# Tuning an antibody Fv against the flagellar protein FliT

Target, FliT from a Gammaproteobacteria bacterium: MDSIARQHQWQAILQMTEQLQQLSVDESWQAMNELGARRQAGLEDFFAVPVSLKEAEEVAAGIQQILQSDQRLINRGRAHQAEMSDAVKKISGTRQAIRAYTHIHTTPT

Starting Fv: VH: EVKLVESGEGLVKPGGSLKLSCAASGFTFSKVIMSWVRQTPEKRLDWVAYIDQDGSDKYYADTVKGRFTISRDNARNTLYLQMSSLKSEDTAMYYCTRLFYNPVTPNMGVWGTGTTVTVSS VL: DIVMTQSQKFMSTSVGDRVSVTCKASQNVGYSVAWYQQKSGQSPKVVIYSADLRHSGVPDRFTGSGSGTDFTLTISNVQSEDLAEYFCHQFKTSLSTFGGGTKLEIK

Computed backbone of the complex, before any changes:
Amino acid sequence: MDSIARQHQWQAILQMTEQLQQLSVDESWQAMNELGARRQAGLEDFFAVPVSLKEAEEVAAGIQQILQSDQRLINRGRAHQAEMSDAVKKISGTRQAIRAYTHIHTTPT
Amino acid sequence: EVKLVESGEGLVKPGGSLKLSCAASGFTFSKVIMSWVRQTPEKRLDWVAYIDQDGSDKYYADTVKGRFTISRDNARNTLYLQMSSLKSEDTAMYYCTRLFYNPVTPNMGVWGTGTTVTVSS
Amino acid sequence: DIVMTQSQKFMSTSVGDRVSVTCKASQNVGYSVAWYQQKSGQSPKVVIYSADLRHSGVPDRFTGSGSGTDFTLTISNVQSEDLAEYFCHQFKTSLSTFGGGTKLEIK
């Protein structure tokens, strides 16, 4: 996959992250569950290829944005626990996967 | 404010050459992938070329490969398109575009104002 | 090359109506489609990214849908300022390609 396609892929993941915040505010839990699953698949596909030096700074900044955004979703989900169970589970799993990728790809030598 | 301003418009005969420039401001130019897209008189949009952040990777549409060269000067925040062996089908409005800059802001997909290239006998 | 086909070159509608602009890809592009709006005398600007993600600042009457090969831009409650040409764009590969455009006229 070339660098242009990777940048589009990464930008789509970040836009899905922003949309999840809006859906959470709107309490659109079913749409959150569906969008969360789509983002998870996108993250798995993106990280199937190692992060290159050229994209590392951008990806690292985006990872921090995703982690911060997802923490807000998790906090809101605890307030609406019955409606959020599936969405929170998917987002929590995504945070774990992102942290694993960050450790592997951004660990100093 | 993000701005992309193209220049270098011209009327050129087939086989001629022309160099377009794009002045960028309002963002960190060296951190973004830049591109040229053209719009024909029939309003069709054609991607022309991409150049990565440091200029080391360049990609061209098959219709311009070997005739056009994309380049950038990060010290002067300027994108270039050197066109040679021009054909009548190269007649278009040429746009400088920024693909993506900042994952947090809404300024993705910024296009310049365009500059006209006319290739006519 | 992946061909993006917008079969409707022109569409006419009235303020308050709902209109749908369609785009078909010659092969599966997943969600890798954007929709651009170009008003007369202006540069194109993105309204929908990744098939259905509304770009910041775009009114919520604009919605995108579809994946794979069939994509739709829907404008509900059409306003006079929606007079524009609309283009789909695939970016699945580095050889990105655009649809031929659909000009929306409002009466």
């Amino acid at each position: 996959m070339d660098s242009i396609a990777r940048q589009h892929q990464w930008q789509a993941i970040l836009q899905m992250t922003e949309q999840l915040q809006q859906l959470s505010v709107d309490e659109s839990w079913q749409a959150m569950n569906e969008l969360g699953a789509r983002r998870q698949a996108g993250l798995e596909d993106f990280f199937a290829v190692p992060v290159s030096l050229k994209e590392a700074e951008e990806v690292a900044a985006g990872i921090q944005q995703i982690l911060q955004s997802d923490q807000r979703l998790i906090n809101r989900g605890r307030a609406h626990q019955a409606e959020m169970s599936d969405a929170v589970k998917k987002i929590s799993g995504t945070r774990q996967a992102i942290r694993a990728y960050t450790h592997i790809h951004t660990t100093p030598t | 404010e993000v701005k992309l301003v193209e220049s270098g418009e011209g009327l050129v005969k087939p086989g001629g050459s022309l160099k377009l420039s794009c002045a960028a401001s309002g963002f960190t130019f060296s951190k973004v992938i830049m591109s040229w897209v053209r719009q024909t008189p029939e309003k069709r949009l054609d991607w022309v070329a991409y150049i990565d952040q440091d200029g080391s990777d360049k990609y061209y549409a098959d219709t311009v490969k070997g005739r056009f060269t994309i380049s950038r000067d990060n010290a002067r925040n300027t994108l270039y398109l050197q066109m040679s062996s021009l054909k009548s089908e190269d007649t278009a409005m040429y746009y400088c575009t920024r693909l993506f800059y900042n994952p947090v802001t809404p300024n993705m997909g910024v296009w310049g104002t365009g500059t006209t290239v006319t290739v006519s006998s | 090359d992946i061909v993006m086909t917008q079969s409707q070159k022109f569409m006419s509608t009235s303020v308050g109506d709902r209109v749908s602009v369609t785009c078909k890809a010659s092969q599966n592009v997943g969600y890798s489609v954007a929709w651009y709006q170009q008003k007369s005398g202006q540069s194109p600007k993105v309204v929908i990214y990744s098939a259905d993600l509304r770009h910041s600042g775009v009114p919520d009457r604009f919605t995108g849908s579809g994946s794979g090969t069939d994509f739709t831009l829907t404008i509900s409650n059409v306003q006079s300022e929606d007079l524009a040409e609309y283009f789909c764009h695939q970016f699945k590969t580095s050889l990105s390609t655009f649809g031929g455009g659909t000009k929306l006229e409002i009466k």

The site was largely helical. Heavy-chain Asp52, Asp54 and Asp57 formed salt bridges with FliT Lys54, and light-chain Asp52 formed one with FliT Arg38. CDR-H3 and the light chain lay against the target helix carrying Gln7, His8, Gln11 and Gln15.

All structures and binding effects described here were computed, not measured. Numbering is sequential along each chain.

## Heavy-chain L99M, light-chain Y49L and S94D

Heavy-chain L99M with light-chain Y49L and S94D left predicted binding about the same. Light-chain Leu49, in the framework, lost the tyrosine's hydrogen bonds to FliT His8, while light-chain position 94 switched from FliT Asp2 to Ser3 and Ala5. A new backbone hydrogen bond from light-chain Arg54 to FliT Gln15 may have helped compensate. The starting Fv remained the current lead.

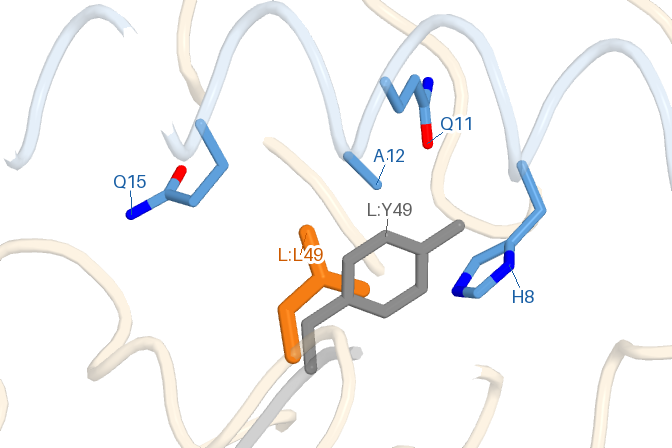
Light-chain Y49L beside FliT His8, Gln11 and Gln15, with the old side chain gray, the new orange and target residues blue. Dashes in these pictures mark polar contacts in a single prediction; the text follows the consensus of the predictions, so the two can differ.

## Heavy-chain L99F and F100E

L99F and F100E, in CDR-H3, were predicted to weaken binding greatly, leaving no reliable pose. Heavy-chain Phe100 had rested against FliT Gln7 and Gln11. Either the new charge or its bulkier neighbour could have been responsible.

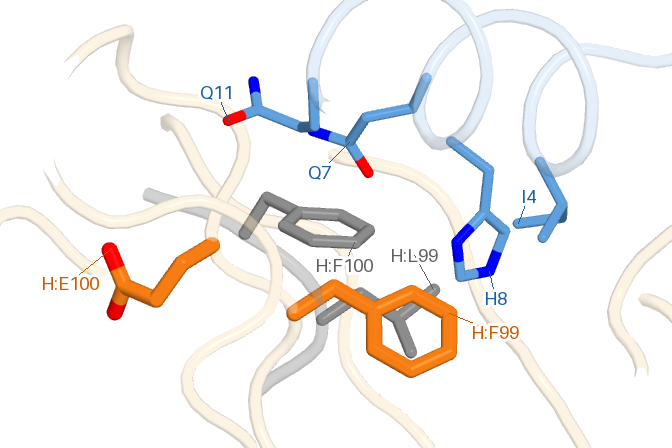
Heavy-chain L99F and F100E, overlaid on the earlier pose near FliT Ile4, Gln7 and Gln11.

## Heavy-chain Y101S and G109E

The Y101S and G109E variant was predicted to bind more tightly and became the current lead. Neither CDR-H3 position held a steady contact before or after, suggesting an indirect effect. Elsewhere, heavy-chain Asp57 gained a hydrogen bond to FliT Ser3, and heavy-chain Tyr59 settled against FliT Asp2 and Ile4.

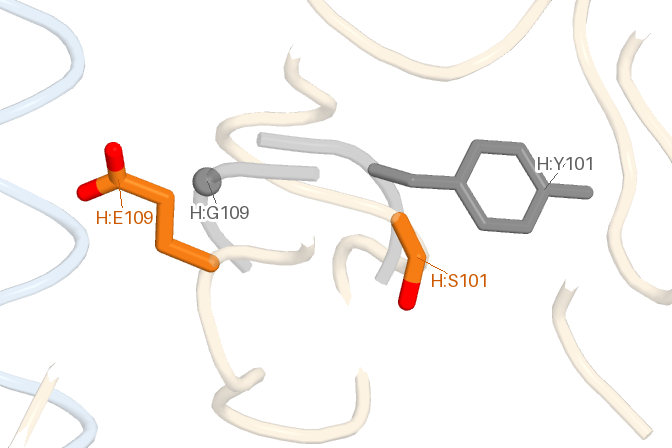
Heavy-chain Y101S and G109E, with no target residue close enough to draw.

## Heavy-chain D57S

D57S, in CDR-H2, was predicted to weaken binding sharply, and no dependable complex emerged. The aspartate had hydrogen-bonded to FliT Ser3 and paired with Lys54. Neutral serine cannot form that salt bridge, which probably explained the loss.

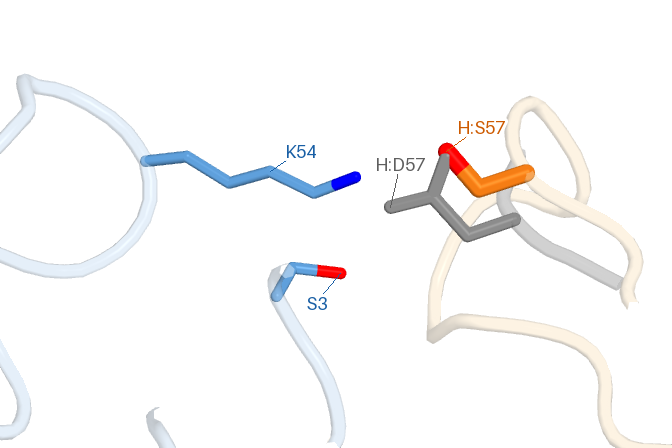
Heavy-chain D57S beside FliT Ser3 and Lys54.

## Heavy-chain D57E

D57E made little difference to predicted binding and was not kept. Glutamate preserved the contacts with FliT Ser3 and Lys54, suggesting that charge mattered more than length.

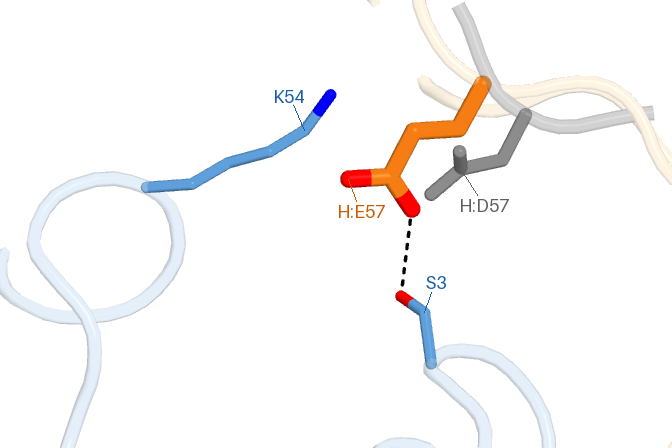
Heavy-chain D57E beside FliT Ser3 and Lys54.

## Heavy-chain F100P and P106A

With F100P and P106A, the Fv was predicted to bind far more weakly and could not be placed reliably. Heavy-chain Phe100 had covered FliT Gln7, His8 and Gln11, and heavy-chain Pro106 had met FliT Leu14, Gln15 and Glu18. Adding one proline and removing another may have reshaped CDR-H3.

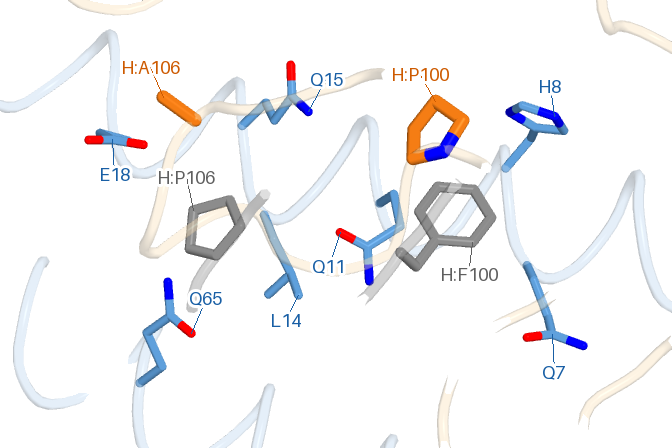
Heavy-chain F100P and P106A, overlaid on the earlier pose near FliT His8, Gln11 and Leu14.

## Heavy-chain I33Y and light-chain S50W

Heavy-chain I33Y and light-chain S50W were predicted to weaken binding severely, with no convincing pose. The CDR-H1 isoleucine had fitted against FliT Ile4 and Gln7, and the CDR-L2 serine had hydrogen-bonded to FliT Arg38. Either large ring may have crowded the interface.

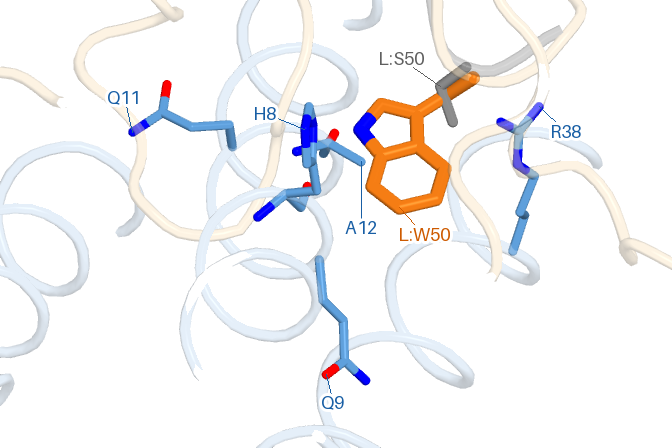
Light-chain S50W, overlaid on the earlier pose near FliT His8, Ala12 and Arg38.

## Heavy-chain F100T and V104S, light-chain S94N

Heavy-chain F100T and V104S with light-chain S94N gave a variant predicted to bind much more weakly. The heavy-chain pair had supplied nonpolar packing, Phe100 on the target's Gln7 to Gln11 stretch and Val104 on its Ala61. Light-chain Ser94 had hydrogen-bonded to FliT Asp2. The new pose was uncertain, and no single cause could be isolated.

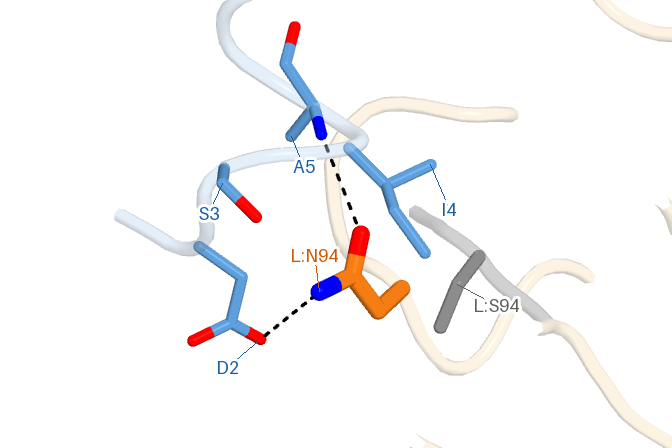
Light-chain S94N beside FliT Asp2, Ser3, Ile4 and Ala5.

## Light-chain F91H and T93K

F91H and T93K, in CDR-L3, were predicted to weaken binding greatly. The histidine still met FliT His8, but the lysine found no steady partner. The pose shifted, costing light-chain Ser50 a hydrogen bond to FliT Arg38 and heavy-chain Pro106 its contact with FliT Gln15.

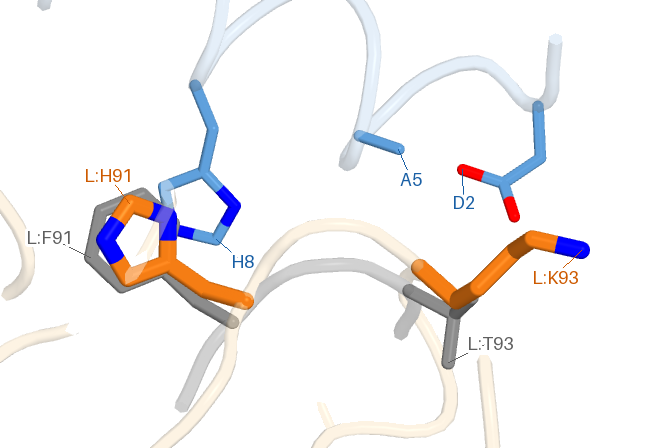
Light-chain F91H and T93K near FliT Asp2, Ala5 and His8.

## Heavy-chain D57E, P103S and M108R

D57E, P103S and M108R together were predicted to strengthen binding, and all entered the current lead. The glutamate retained both partners, FliT Ser3 and Lys54, while the arginine had no steady contact. Heavy-chain Ser103 only brushed FliT Glu58, where proline had packed, but heavy-chain Ser101 and Asn102 gained hydrogen bonds to that residue. Since D57E alone had been neutral, a rearranged CDR-H3 was the likelier cause.

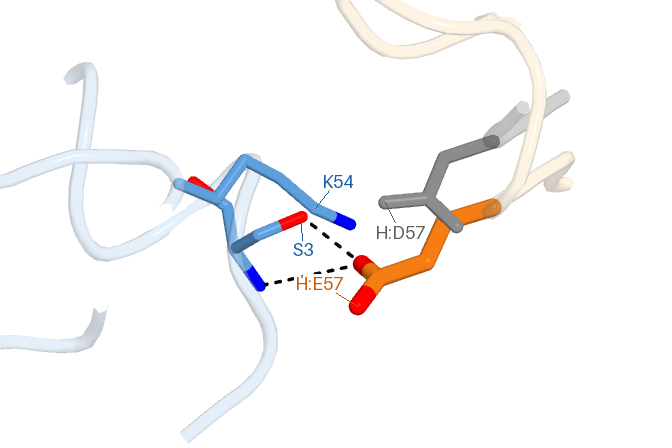
Heavy-chain D57E with FliT Ser3 and Lys54.

## Heavy-chain N102Y, light-chain Y49L and F91S

The variant carrying heavy-chain N102Y and light-chain Y49L and F91S was predicted to bind more weakly. The new tyrosine reached FliT Gly62 and Gln65 but gave up a hydrogen bond to the Glu58 backbone, and light-chain Leu49 lost the bond to FliT His8. Added packing apparently did not repay these losses.

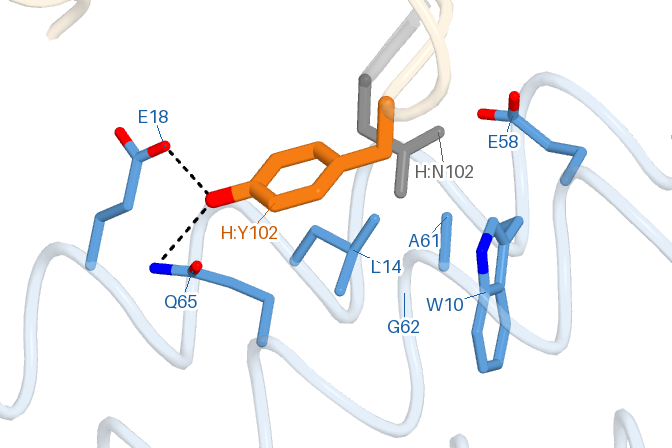
Heavy-chain N102Y near FliT Leu14, Glu58, Gly62 and Gln65.

## Heavy-chain Y50F, F100G and S103K

Y50F, F100G and S103K were predicted to weaken binding. Heavy-chain Phe50 still lay against FliT Ile4, but the glycine only grazed the helix and the lysine held no contact. Heavy-chain Ser101 and Asn102 lost their hydrogen bonds to FliT Glu58, perhaps because the loop had loosened.

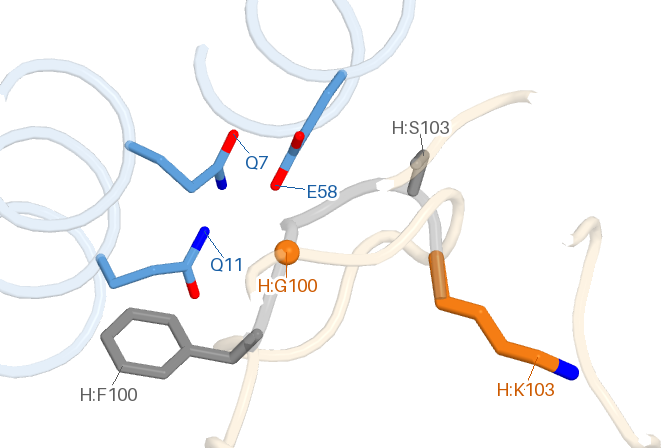
Heavy-chain F100G and S103K near FliT Gln7, Gln11 and Glu58, with the old binder overlaid on the new pose.

## Heavy-chain Y50S

With Y50S, in CDR-H2, the Fv was predicted to bind more weakly. Serine scarcely reached FliT Ile4, suggesting that the ring had usefully covered this hydrophobic side chain.

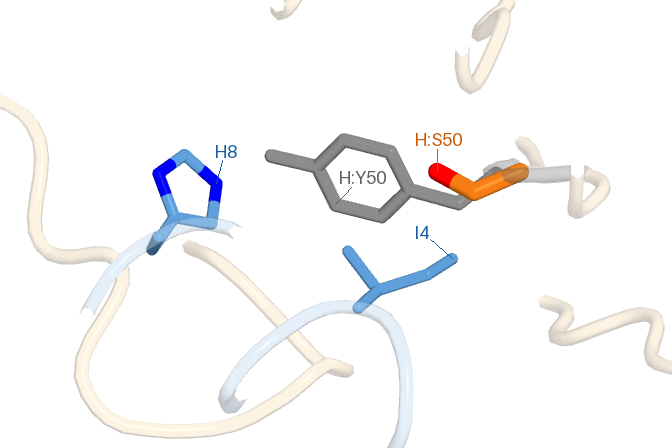
Heavy-chain Y50S near FliT Ile4 and His8.

## Heavy-chain F100P

F100P alone was predicted to strengthen binding greatly, and the variant became the current lead. Phenylalanine had leaned on FliT Gln11 and Gln15; proline fitted against His8 and Gln11 and made a backbone hydrogen bond to Gln7. Heavy-chain Asn102, heavy-chain Tyr59 and light-chain Ser94 gained hydrogen bonds to FliT Gln11, Ser3 and Asp2, respectively.

Proline restricts the backbone and may have steadied a complementary loop shape. Its earlier failure could have reflected either the accompanying P106A or the different sequence background.

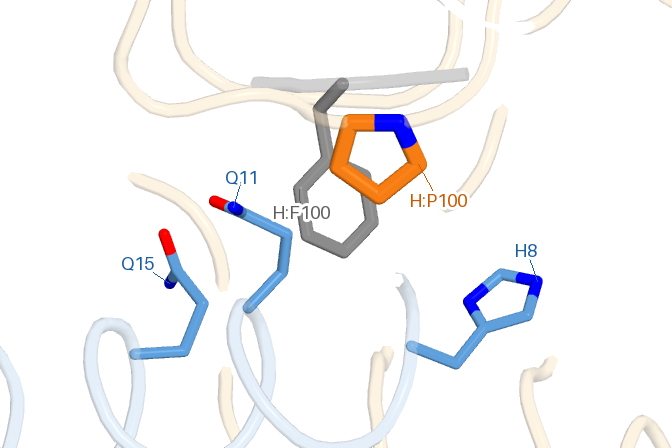
Heavy-chain F100P beside FliT His8, Gln11 and Gln15.

## Heavy-chain K58A, S101Y and N107H

K58A, S101Y and N107H were predicted to weaken binding sharply. Heavy-chain position 58 had no steady contact either way, but the two CDR-H3 changes removed hydrogen bonds to FliT Glu58 and Gln11. The salt bridge from heavy-chain Glu57 to FliT Lys54 also disappeared.

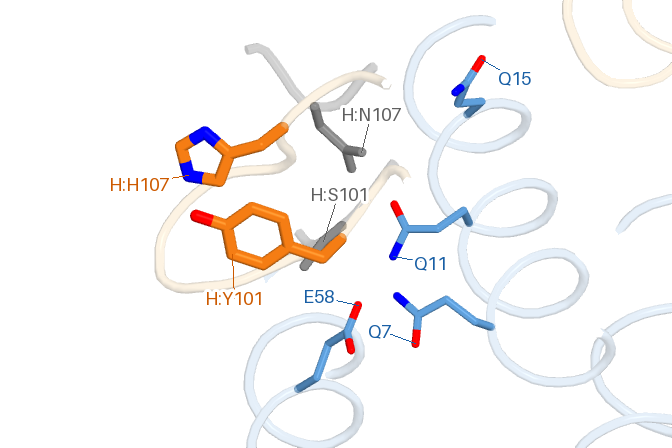
Heavy-chain S101Y and N107H near FliT Gln7, Gln11 and Glu58.

## Heavy-chain P100R

The P100R variant was predicted to bind more weakly. Arginine kept the backbone bond to FliT Gln7 and added a salt bridge with Glu18, but no longer packed against His8. Heavy-chain Lys31 also lost its salt bridge with FliT Glu57. One new ion pair apparently could not replace proline's fit.

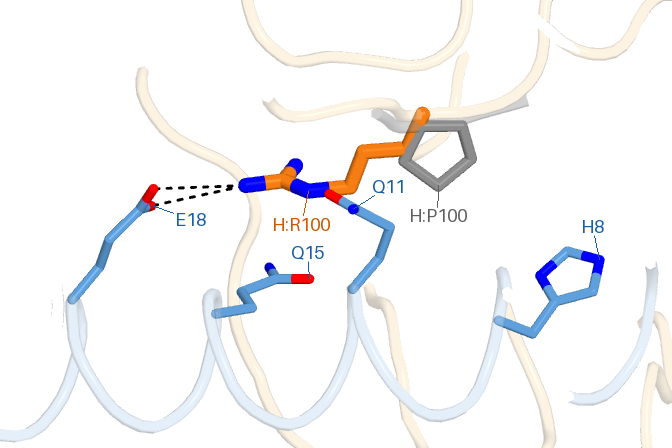
Heavy-chain P100R beside FliT His8, Gln11 and Glu18.

## Heavy-chain S101L

S101L was predicted to weaken binding greatly. Leucine could not keep serine's hydrogen bond to FliT Glu58, and heavy-chain Leu99 and Pro100 lost their packing against FliT His8. This isolated change suggested that the loop needed a small, polar residue here.

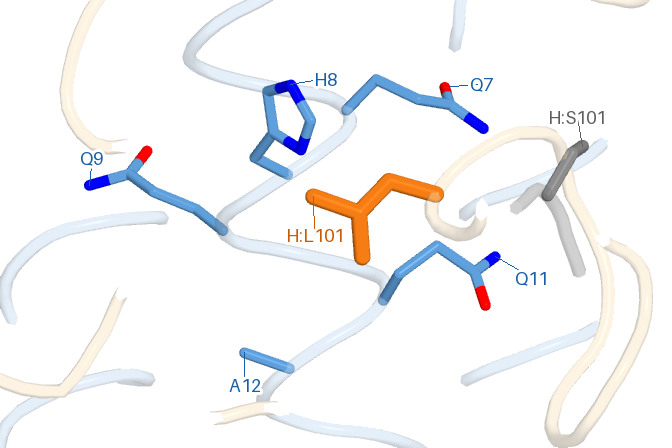
Heavy-chain S101L near FliT Gln7, His8 and Gln11, with the old binder overlaid on the new pose.

## Heavy-chain E57V and P100T

With E57V and P100T, the Fv was predicted to bind far more weakly. Valine forfeited the hydrogen bond to FliT Ser3 and the salt bridge with Lys54. Threonine hydrogen-bonded to FliT Gln7 but no longer met His8. Both changes may have contributed.

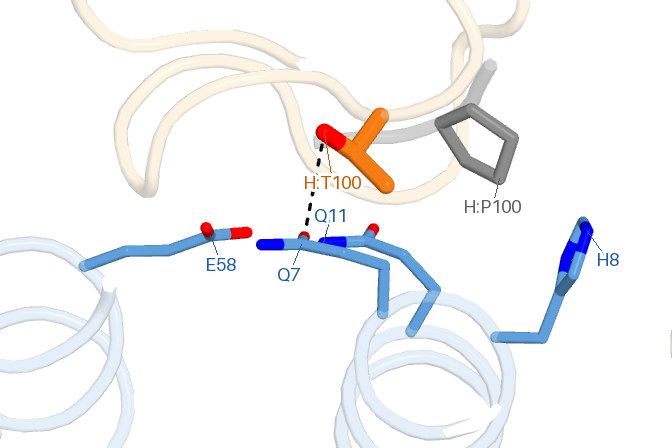
Heavy-chain P100T near FliT Gln7, His8 and Gln11.

## The final design

The best design carried heavy-chain D57E, F100P, Y101S, P103S, M108R and G109E. It was predicted to bind far more tightly than the starting Fv, through a confidently modelled interface.

Final Fv: VH: EVKLVESGEGLVKPGGSLKLSCAASGFTFSKVIMSWVRQTPEKRLDWVAYIDQDGSEKYYADTVKGRFTISRDNARNTLYLQMSSLKSEDTAMYYCTRLPSNSVTPNREVWGTGTTVTVSS VL: DIVMTQSQKFMSTSVGDRVSVTCKASQNVGYSVAWYQQKSGQSPKVVIYSADLRHSGVPDRFTGSGSGTDFTLTISNVQSEDLAEYFCHQFKTSLSTFGGGTKLEIK

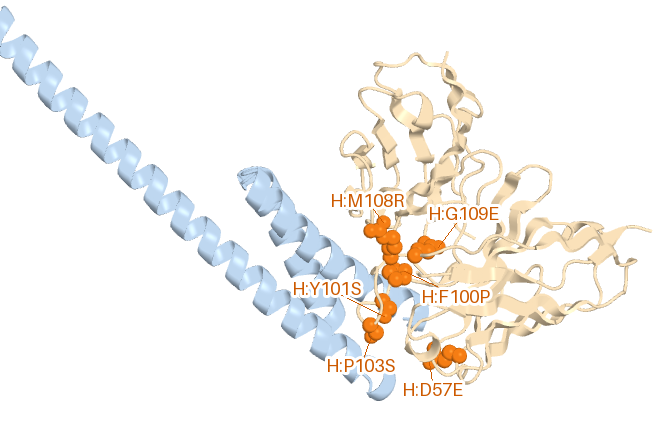
The final complex, with FliT pale blue, the Fv pale orange and changed side chains as orange spheres.

## What FliT wants from a binder

In heavy-chain CDR-H2, the predictions favored an acidic cluster around FliT Lys54, including aspartate or glutamate at position 57, and an aromatic ring at 50 against FliT Ile4. In the final CDR-H3, which retained Pro106, they favored Pro100 against the target helix and a small, polar Ser101 facing FliT Glu58. Heavy-chain Asn102 and Asn107 added hydrogen bonds to FliT Gln11.

Every lead also kept light-chain Tyr49 and Phe91 against FliT His8, and light-chain Ser50 and Asp52 at FliT Arg38, although none was tested alone.

The predictions argued against removing the charge at heavy-chain 57, shrinking heavy-chain 50 or placing a bulky residue at heavy-chain 101. Less certainly, because the changes came together, they disfavored large rings at heavy-chain 33 and light-chain 50.